An antibody Fv against a halobacterial winged helix-turn-helix regulator

A histidine stood out at this site, set beside a proline in a loop rich in basic side chains. The rest of the site took in short strands and a stretch of helical surface bearing several acidic residues. The target was a winged helix-turn-helix transcriptional regulator from Halobacteria, possibly a single domain of the full protein, and the binder was an antibody Fv. Every structure and binding verdict here was computed, and none was checked by experiment.

Target sequence: MPGEAEDNGLSDEELDLYGYVSSSKRRVSVVTALKDNPMTPKQVAESADIRLNHVSNVLSELSDEALVTCINPHRKRGRVYRLTEVGDRVSKKVIQNE

Starting design: VH: EVQLVESGGGLVQPGGSLRLSCAASGLTISSGRMSWVRQAPGKGLEWVSVFRKVLPNVNADSVKGRFTISRDNSKNTLYLQMNSLRAEDTAVYYCARFADDPEENVWGQGTTVTVSS VL: DIQMTQSPSSLSASVGDRVTITCRASQSIDSYLNWYQQKPGKAPKLLIYAASYLKSGVPSRFSGSGSGTDFTLTISSLQPEDFAIYYCQEALVESPMRTFGPGTKVDIK

Binder residues are marked HC for the heavy chain or LC for the light chain, and unmarked residues belong to the target. Numbering runs sequentially along each chain and follows no antibody scheme. A script chose the substitutions and applied them to the incumbent, the best design so far.

In the starting model, CDR-H2 lay against the helical surface. HC Arg52 formed a salt bridge with Glu13, HC Val54 rested on Asp16, Tyr20 and Glu65, and HC Leu55 on Glu13 and Leu17. In CDR-H3, HC Asp100 hydrogen-bonded to Ser63 and HC Asp101 paired with Arg79. LC Tyr49 and LC Tyr53 met the loop histidine, His74, while LC Tyr32 hydrogen-bonded to the Cys70 backbone. LC Val93 lay against Ala66 and Thr69, and LC Glu94 against Thr84.

The first variant carried LC Tyr53Asn in CDR-L2, and its predicted consequence for complex formation was negligible. The tyrosine had leaned on His74. The smaller asparagine kept that contact and hydrogen-bonded to the backbone of Pro73 and His74. Elsewhere, HC Lys53 settled on Tyr20 and LC Tyr32 bonded to Thr69, while LC Tyr49 left His74 and HC Asp101 lost its close packing with Arg79. The gains and losses may have cancelled, and the incumbent stayed.

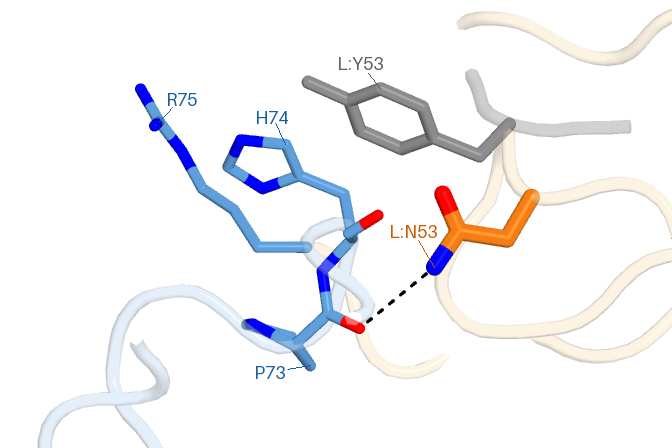
LC Tyr53Asn beside the target's Pro73, His74 and Arg75, with the old side chain in gray, the new one in orange and target residues in blue. Each close-up shows one of several predicted models, with close polar atoms joined by dashes; a bond that most other predictions lack is treated as absent in the text.

LC Tyr32Ile in CDR-L1 and LC Glu94Gln in CDR-L3 were made together, and the predicted outcome was a decline in binding. The isoleucine had no hydroxyl to offer the Cys70 backbone and found no lasting contact. The glutamine gave up Thr84 and only grazed Ala66, and neighbouring LC Val93 came off Thr69. The light chain appeared to loosen from the strand, though the pairing left open which substitution was responsible. Neither was kept.

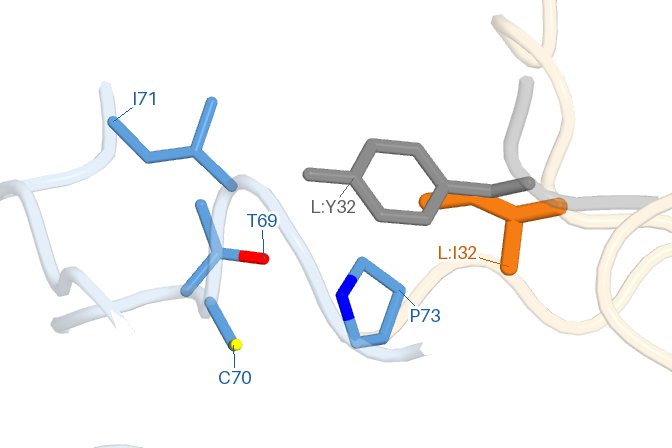
LC Tyr32Ile with the target's Thr69, Cys70, Ile71 and Pro73.

HC Asp100Tyr, in CDR-H3, was flagged for a possible large loss of predicted affinity. The aspartate had sat against Ser63 and hydrogen-bonded to it, whereas the tyrosine variant could not be placed on the target with any confidence. A bulky, neutral ring may have been a poor fit where a compact carboxylate had been, but there was no reliable structure to confirm this. The variant was dropped.

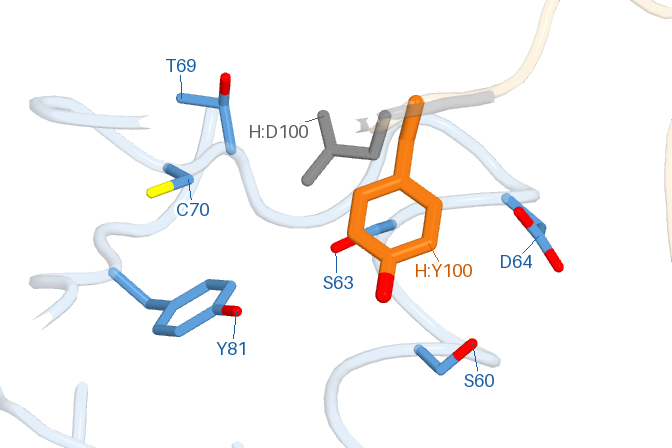
HC Asp100Tyr among the target's Ser60, Ser63, Asp64, Thr69, Cys70 and Tyr81.

When LC Arg98Lys was applied in CDR-L3, modelled binding persisted about unchanged. Neither side chain engaged the target consistently, and the positive charge was conserved. HC Arg33 gained packing and a backbone hydrogen bond with Asp64, without improving on the incumbent.

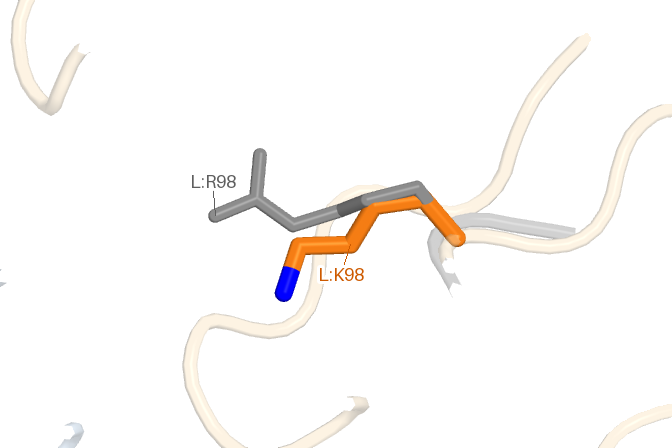
LC Arg98Lys, with no target residue near enough to be drawn.

LC Tyr32Phe seemed not to matter for predicted binding. Removing the hydroxyl removed the hydrogen bond to the Cys70 backbone, and the remaining ring only brushed Thr69 and Cys70. That bond therefore looked dispensable, at least with an aromatic ring still in place. The incumbent kept its tyrosine.

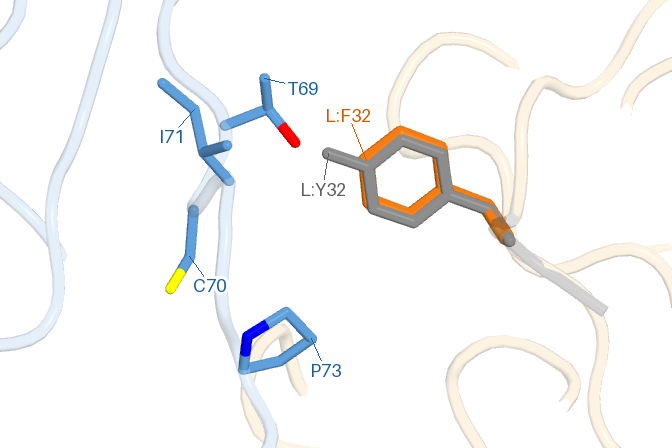
LC Tyr32Phe near the target's Thr69, Cys70, Ile71 and Pro73.

HC Lys53Tyr in CDR-H2, combined with LC Tyr53Leu, made no real difference to computed complex formation. The lysine had only skimmed Tyr20 and Glu65, while the new tyrosine lay against Tyr20 and made a backbone hydrogen bond with Glu65. The leucine held His74 and also reached Lys76. HC Asp100 gained a bond to Tyr81 and LC Val93 met Ser63, but HC Arg52 lost its salt bridge to Glu13 and HC Asp101 let go of Arg79. Added packing seemed to have been traded for charge pairing, and neither substitution was carried forward.

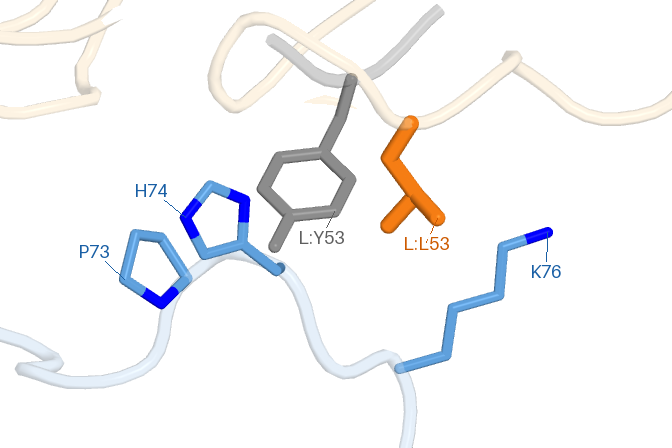
LC Tyr53Leu beside the target's Pro73, His74 and Lys76.

The next change was LC Val93Ile, and the predicted outcome was essentially no change in binding. The isoleucine covered Ala66 and Thr69 as the valine had, so this patch apparently accepted either branched hydrophobic side chain. LC Tyr32 lost its bond to Cys70, again at no evident net cost. The valine was retained.

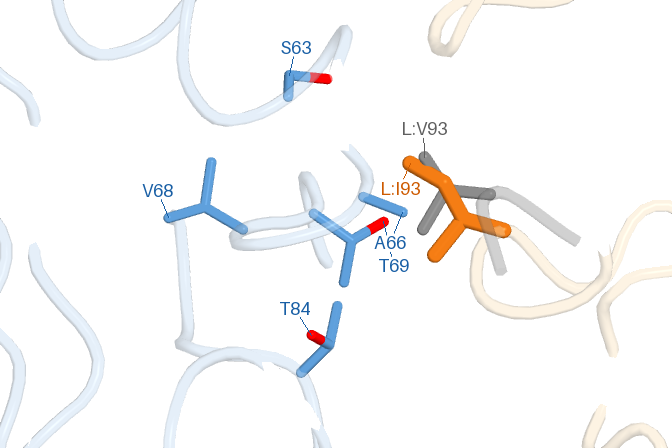
LC Val93Ile with the target's Ser63, Ala66, Val68, Thr69 and Thr84.

HC Leu55Tyr, in CDR-H2, registered as probably neutral for predicted affinity. The tyrosine preserved the leucine's packing on Glu13 and Leu17 and extended to Glu65, adding a backbone hydrogen bond there. HC Arg33 moved onto Asp64, and HC Lys53 engaged Tyr20 and Glu65. Against that, the salt bridges to Glu13 and Arg79 disappeared, along with the bond from HC Asp100 to Ser63. There was apparently room for a larger side chain that could still cover Leu17, but the incumbent stood.

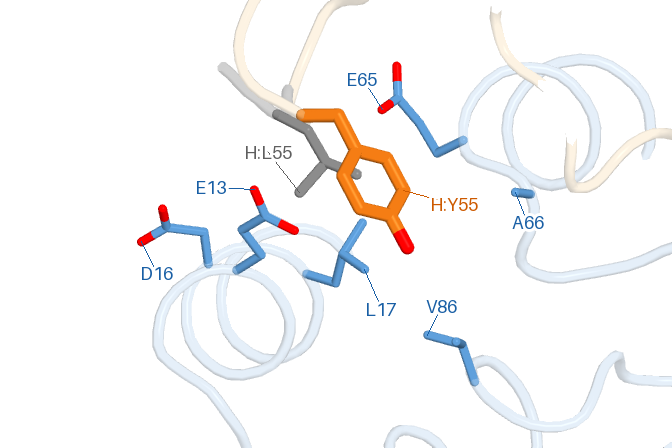
HC Leu55Tyr with the target's Glu13, Asp16, Leu17, Glu65, Ala66 and Val86.

With HC Leu55Asp applied, binding was expected to weaken sharply. The leucine's packing on Glu13 and Leu17 gave way to a model with no dependable binding position. Aspartate would have put a negative charge near Glu13, Asp16 and Glu65 while withdrawing the nonpolar cover from Leu17. Leucine and tyrosine both avoided these problems, which plausibly explained the contrast. The substitution was discarded.

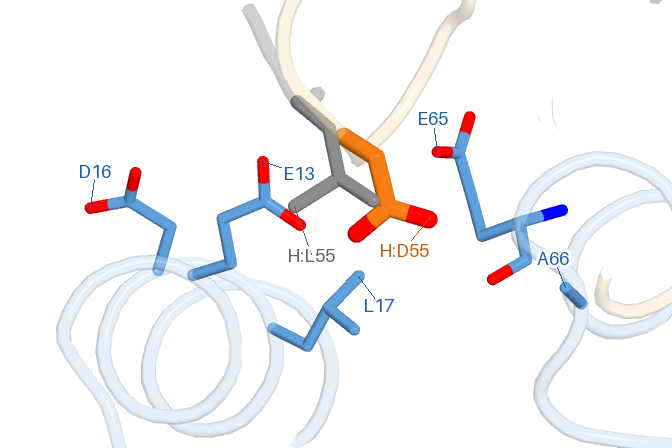
HC Leu55Asp laid onto the earlier design's pose, near the target's Glu13, Asp16, Leu17, Glu65 and Ala66.

LC Asp30Glu, in CDR-L1, appeared to have little bearing on predicted binding. The aspartate had been at the limit of its reach to Arg82, and the glutamate, longer by a methylene, formed a salt bridge with it. Charge pairs exposed to water often contribute little, which may have been the case here. The incumbent was unchanged.

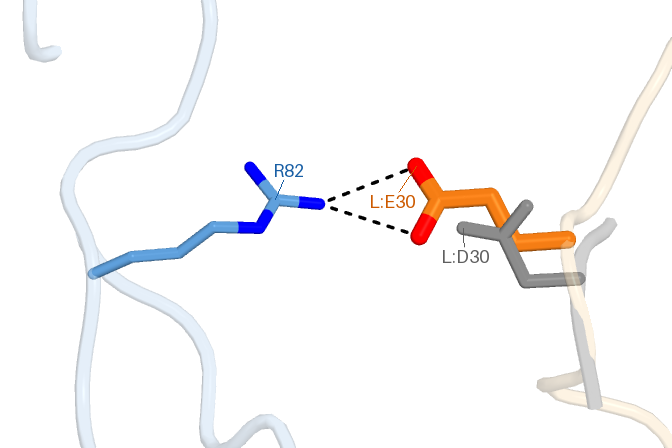
LC Asp30Glu and the target's Arg82.

HC Asp100Glu together with HC Asp101Asn left computed complex formation about where it had been. The glutamate exchanged Ser63 for packing and a hydrogen bond with Tyr81. The asparagine stayed against Arg79 but, being neutral, could form no salt bridge. HC position 100 thus seemed to tolerate a longer acid with a different partner, although one substitution might have masked the effect of the other. The pair was not adopted.

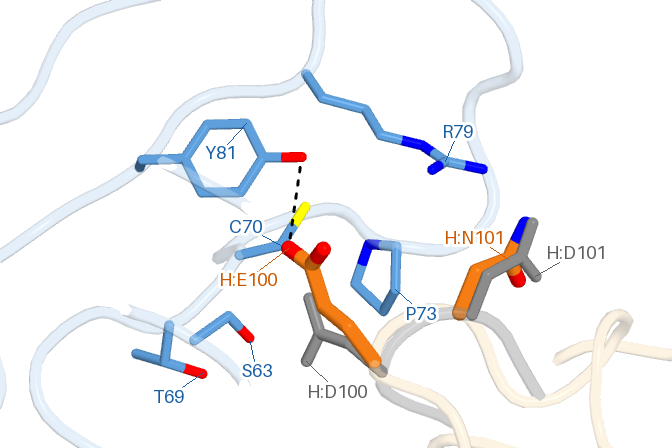
HC Asp100Glu and HC Asp101Asn with the target's Ser63, Thr69, Cys70, Pro73, Arg79 and Tyr81.

Another variant introduced LC Tyr53His, with a predicted outcome of no appreciable change. The histidine rested on His74 as the tyrosine had and added a hydrogen bond to its backbone. Asparagine, leucine and histidine had all maintained contact with His74, suggesting a permissive position. The tyrosine stayed.

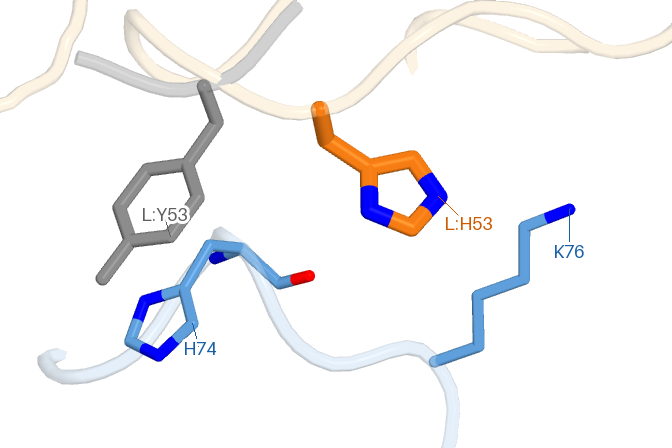
LC Tyr53His beside the target's His74 and Lys76.

LC Tyr32Asp drew a flag for a possible loss of predicted affinity. The bond to the Cys70 backbone vanished, and the aspartate made no persistent contact in its place. Phenylalanine had lost the same bond harmlessly, so the likelier cause was the missing ring, perhaps compounded by the new charge. The decline of the isoleucine-containing variant fitted that reading. The aspartate was rejected.

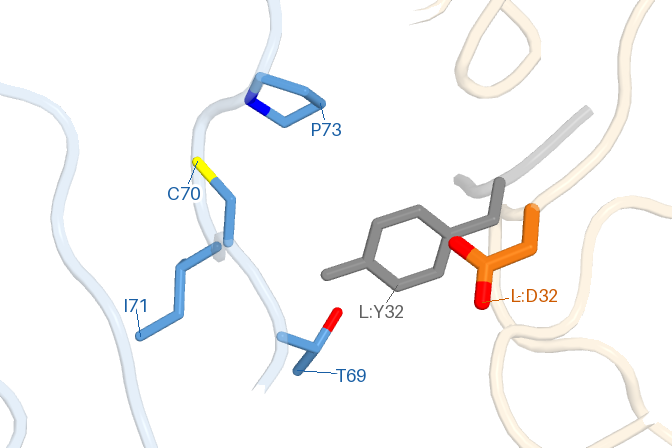
LC Tyr32Asp near the target's Thr69, Cys70, Ile71 and Pro73.

When HC Leu55Gly and HC Asp100Asn were applied together, the interaction was predicted to weaken greatly. No trustworthy complex emerged. Glycine left no side chain to cover Glu13 and Leu17, and asparagine removed the charge from the residue that had bonded to Ser63. Both positions had already proved sensitive, so the loss could not be assigned to either, and the incumbent remained.

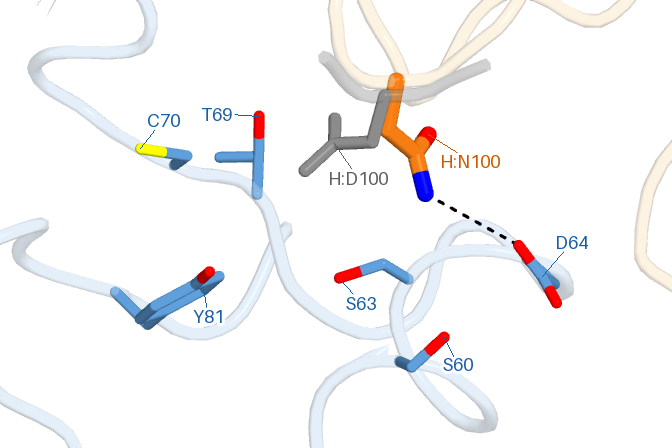
HC Asp100Asn among the target's Ser60, Ser63, Asp64, Thr69, Cys70 and Tyr81.

HC Ile29Leu in CDR-H1, paired with LC Lys55Gln in CDR-L2, seemed to help predicted binding. Neither position held a stable contact with the target before or after. HC Arg33 came to rest on Asp64, and HC Lys53 gained packing on Tyr20 and a backbone hydrogen bond with Glu65, while HC Arg52 released Glu13 and HC Asp100 lost its bond to Ser63. Similar shifts had accompanied HC Leu55Tyr without benefit, so the contacts did not explain the gain. An indirect effect on loop shape or overall charge was possible, but neither substitution was tested alone. Both were carried forward in the new incumbent.

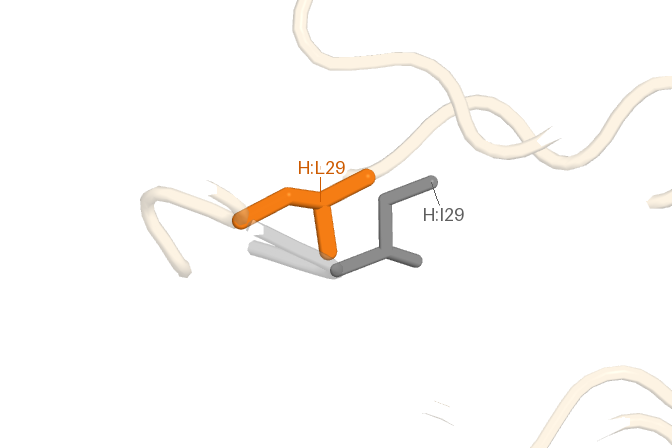
HC Ile29Leu, with no target residue within drawing range.

HC Ala99Arg was made in CDR-H3 of that design, and its predicted consequence for complex formation was a gain. The alanine had made no sustained contact, whereas the arginine hydrogen-bonded to Ser60 and formed a salt bridge with Asp64. Its length and positive charge appeared well suited to this polar, acidic stretch of helix. HC Arg33 switched from packing on Asp64 to bonding with its backbone, HC Arg52 recovered Glu13, and HC Lys53 lost its hold on Tyr20 and Glu65. This variant became the incumbent.

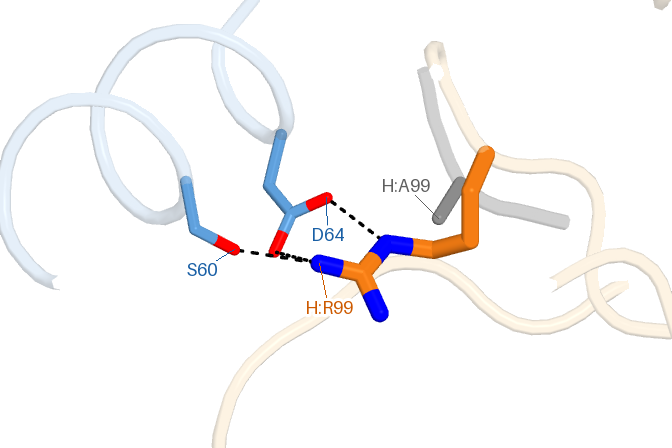
HC Ala99Arg with the target's Ser60 and Asp64.

The best design overall carried HC Ile29Leu, HC Ala99Arg and LC Lys55Gln. It was predicted to bind far better than the starting design, and its interface was modelled with confidence. In that model HC Asp100 lay against Ser63 and Thr69 and hydrogen-bonded to Thr69 and the Cys70 backbone, while HC Glu103 formed a salt bridge with Lys76 and LC Asp30 with Arg82.

Final design: VH: EVQLVESGGGLVQPGGSLRLSCAASGLTLSSGRMSWVRQAPGKGLEWVSVFRKVLPNVNADSVKGRFTISRDNSKNTLYLQMNSLRAEDTAVYYCARFRDDPEENVWGQGTTVTVSS VL: DIQMTQSPSSLSASVGDRVTITCRASQSIDSYLNWYQQKPGKAPKLLIYAASYLQSGVPSRFSGSGSGTDFTLTISSLQPEDFAIYYCQEALVESPMRTFGPGTKVDIK

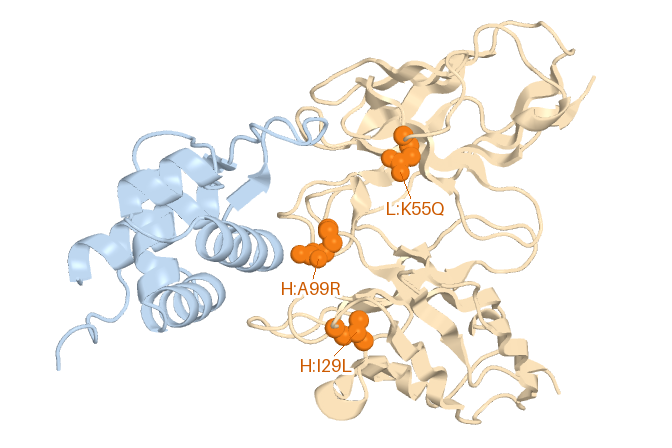
The whole final complex, with the target in pale blue, the binder in pale orange and the side chains that differ from the start as orange spheres.

The predictions favored a binder that matched the two differently charged parts of this site. On the acidic helices, they favored arginine at HC 99 reaching Ser60 and Asp64, accompanied by HC Arg33 at Asp64 and HC Arg52 at Glu13. Beside these, HC Val54 and a sizeable, largely nonpolar side chain at HC 55, leucine or tyrosine, covered the surface around Leu17. On the basic side, acids faced Lys76, Arg79 and Arg82, although making or breaking such pairs had not reliably shifted predicted binding. Between the two parts, the models preferred an acid at HC 100 and an aromatic ring at LC 32, and accepted valine or isoleucine at LC 93. His74 tolerated varied partners at LC 53. HC Leu29 and LC Gln55 were favored as a pair, for reasons that remained unclear.

The predictions argued against aspartate at HC 55 or LC 32 and against tyrosine at HC 100. Glycine at HC 55, asparagine at HC 100, isoleucine at LC 32 and glutamine at LC 94 were also suspect, though each was seen only in combination. Extra contacts from residues already at the interface generally left predicted binding level, and the gain that could be traced to a single substitution came from giving an idle position the reach and charge to meet Asp64.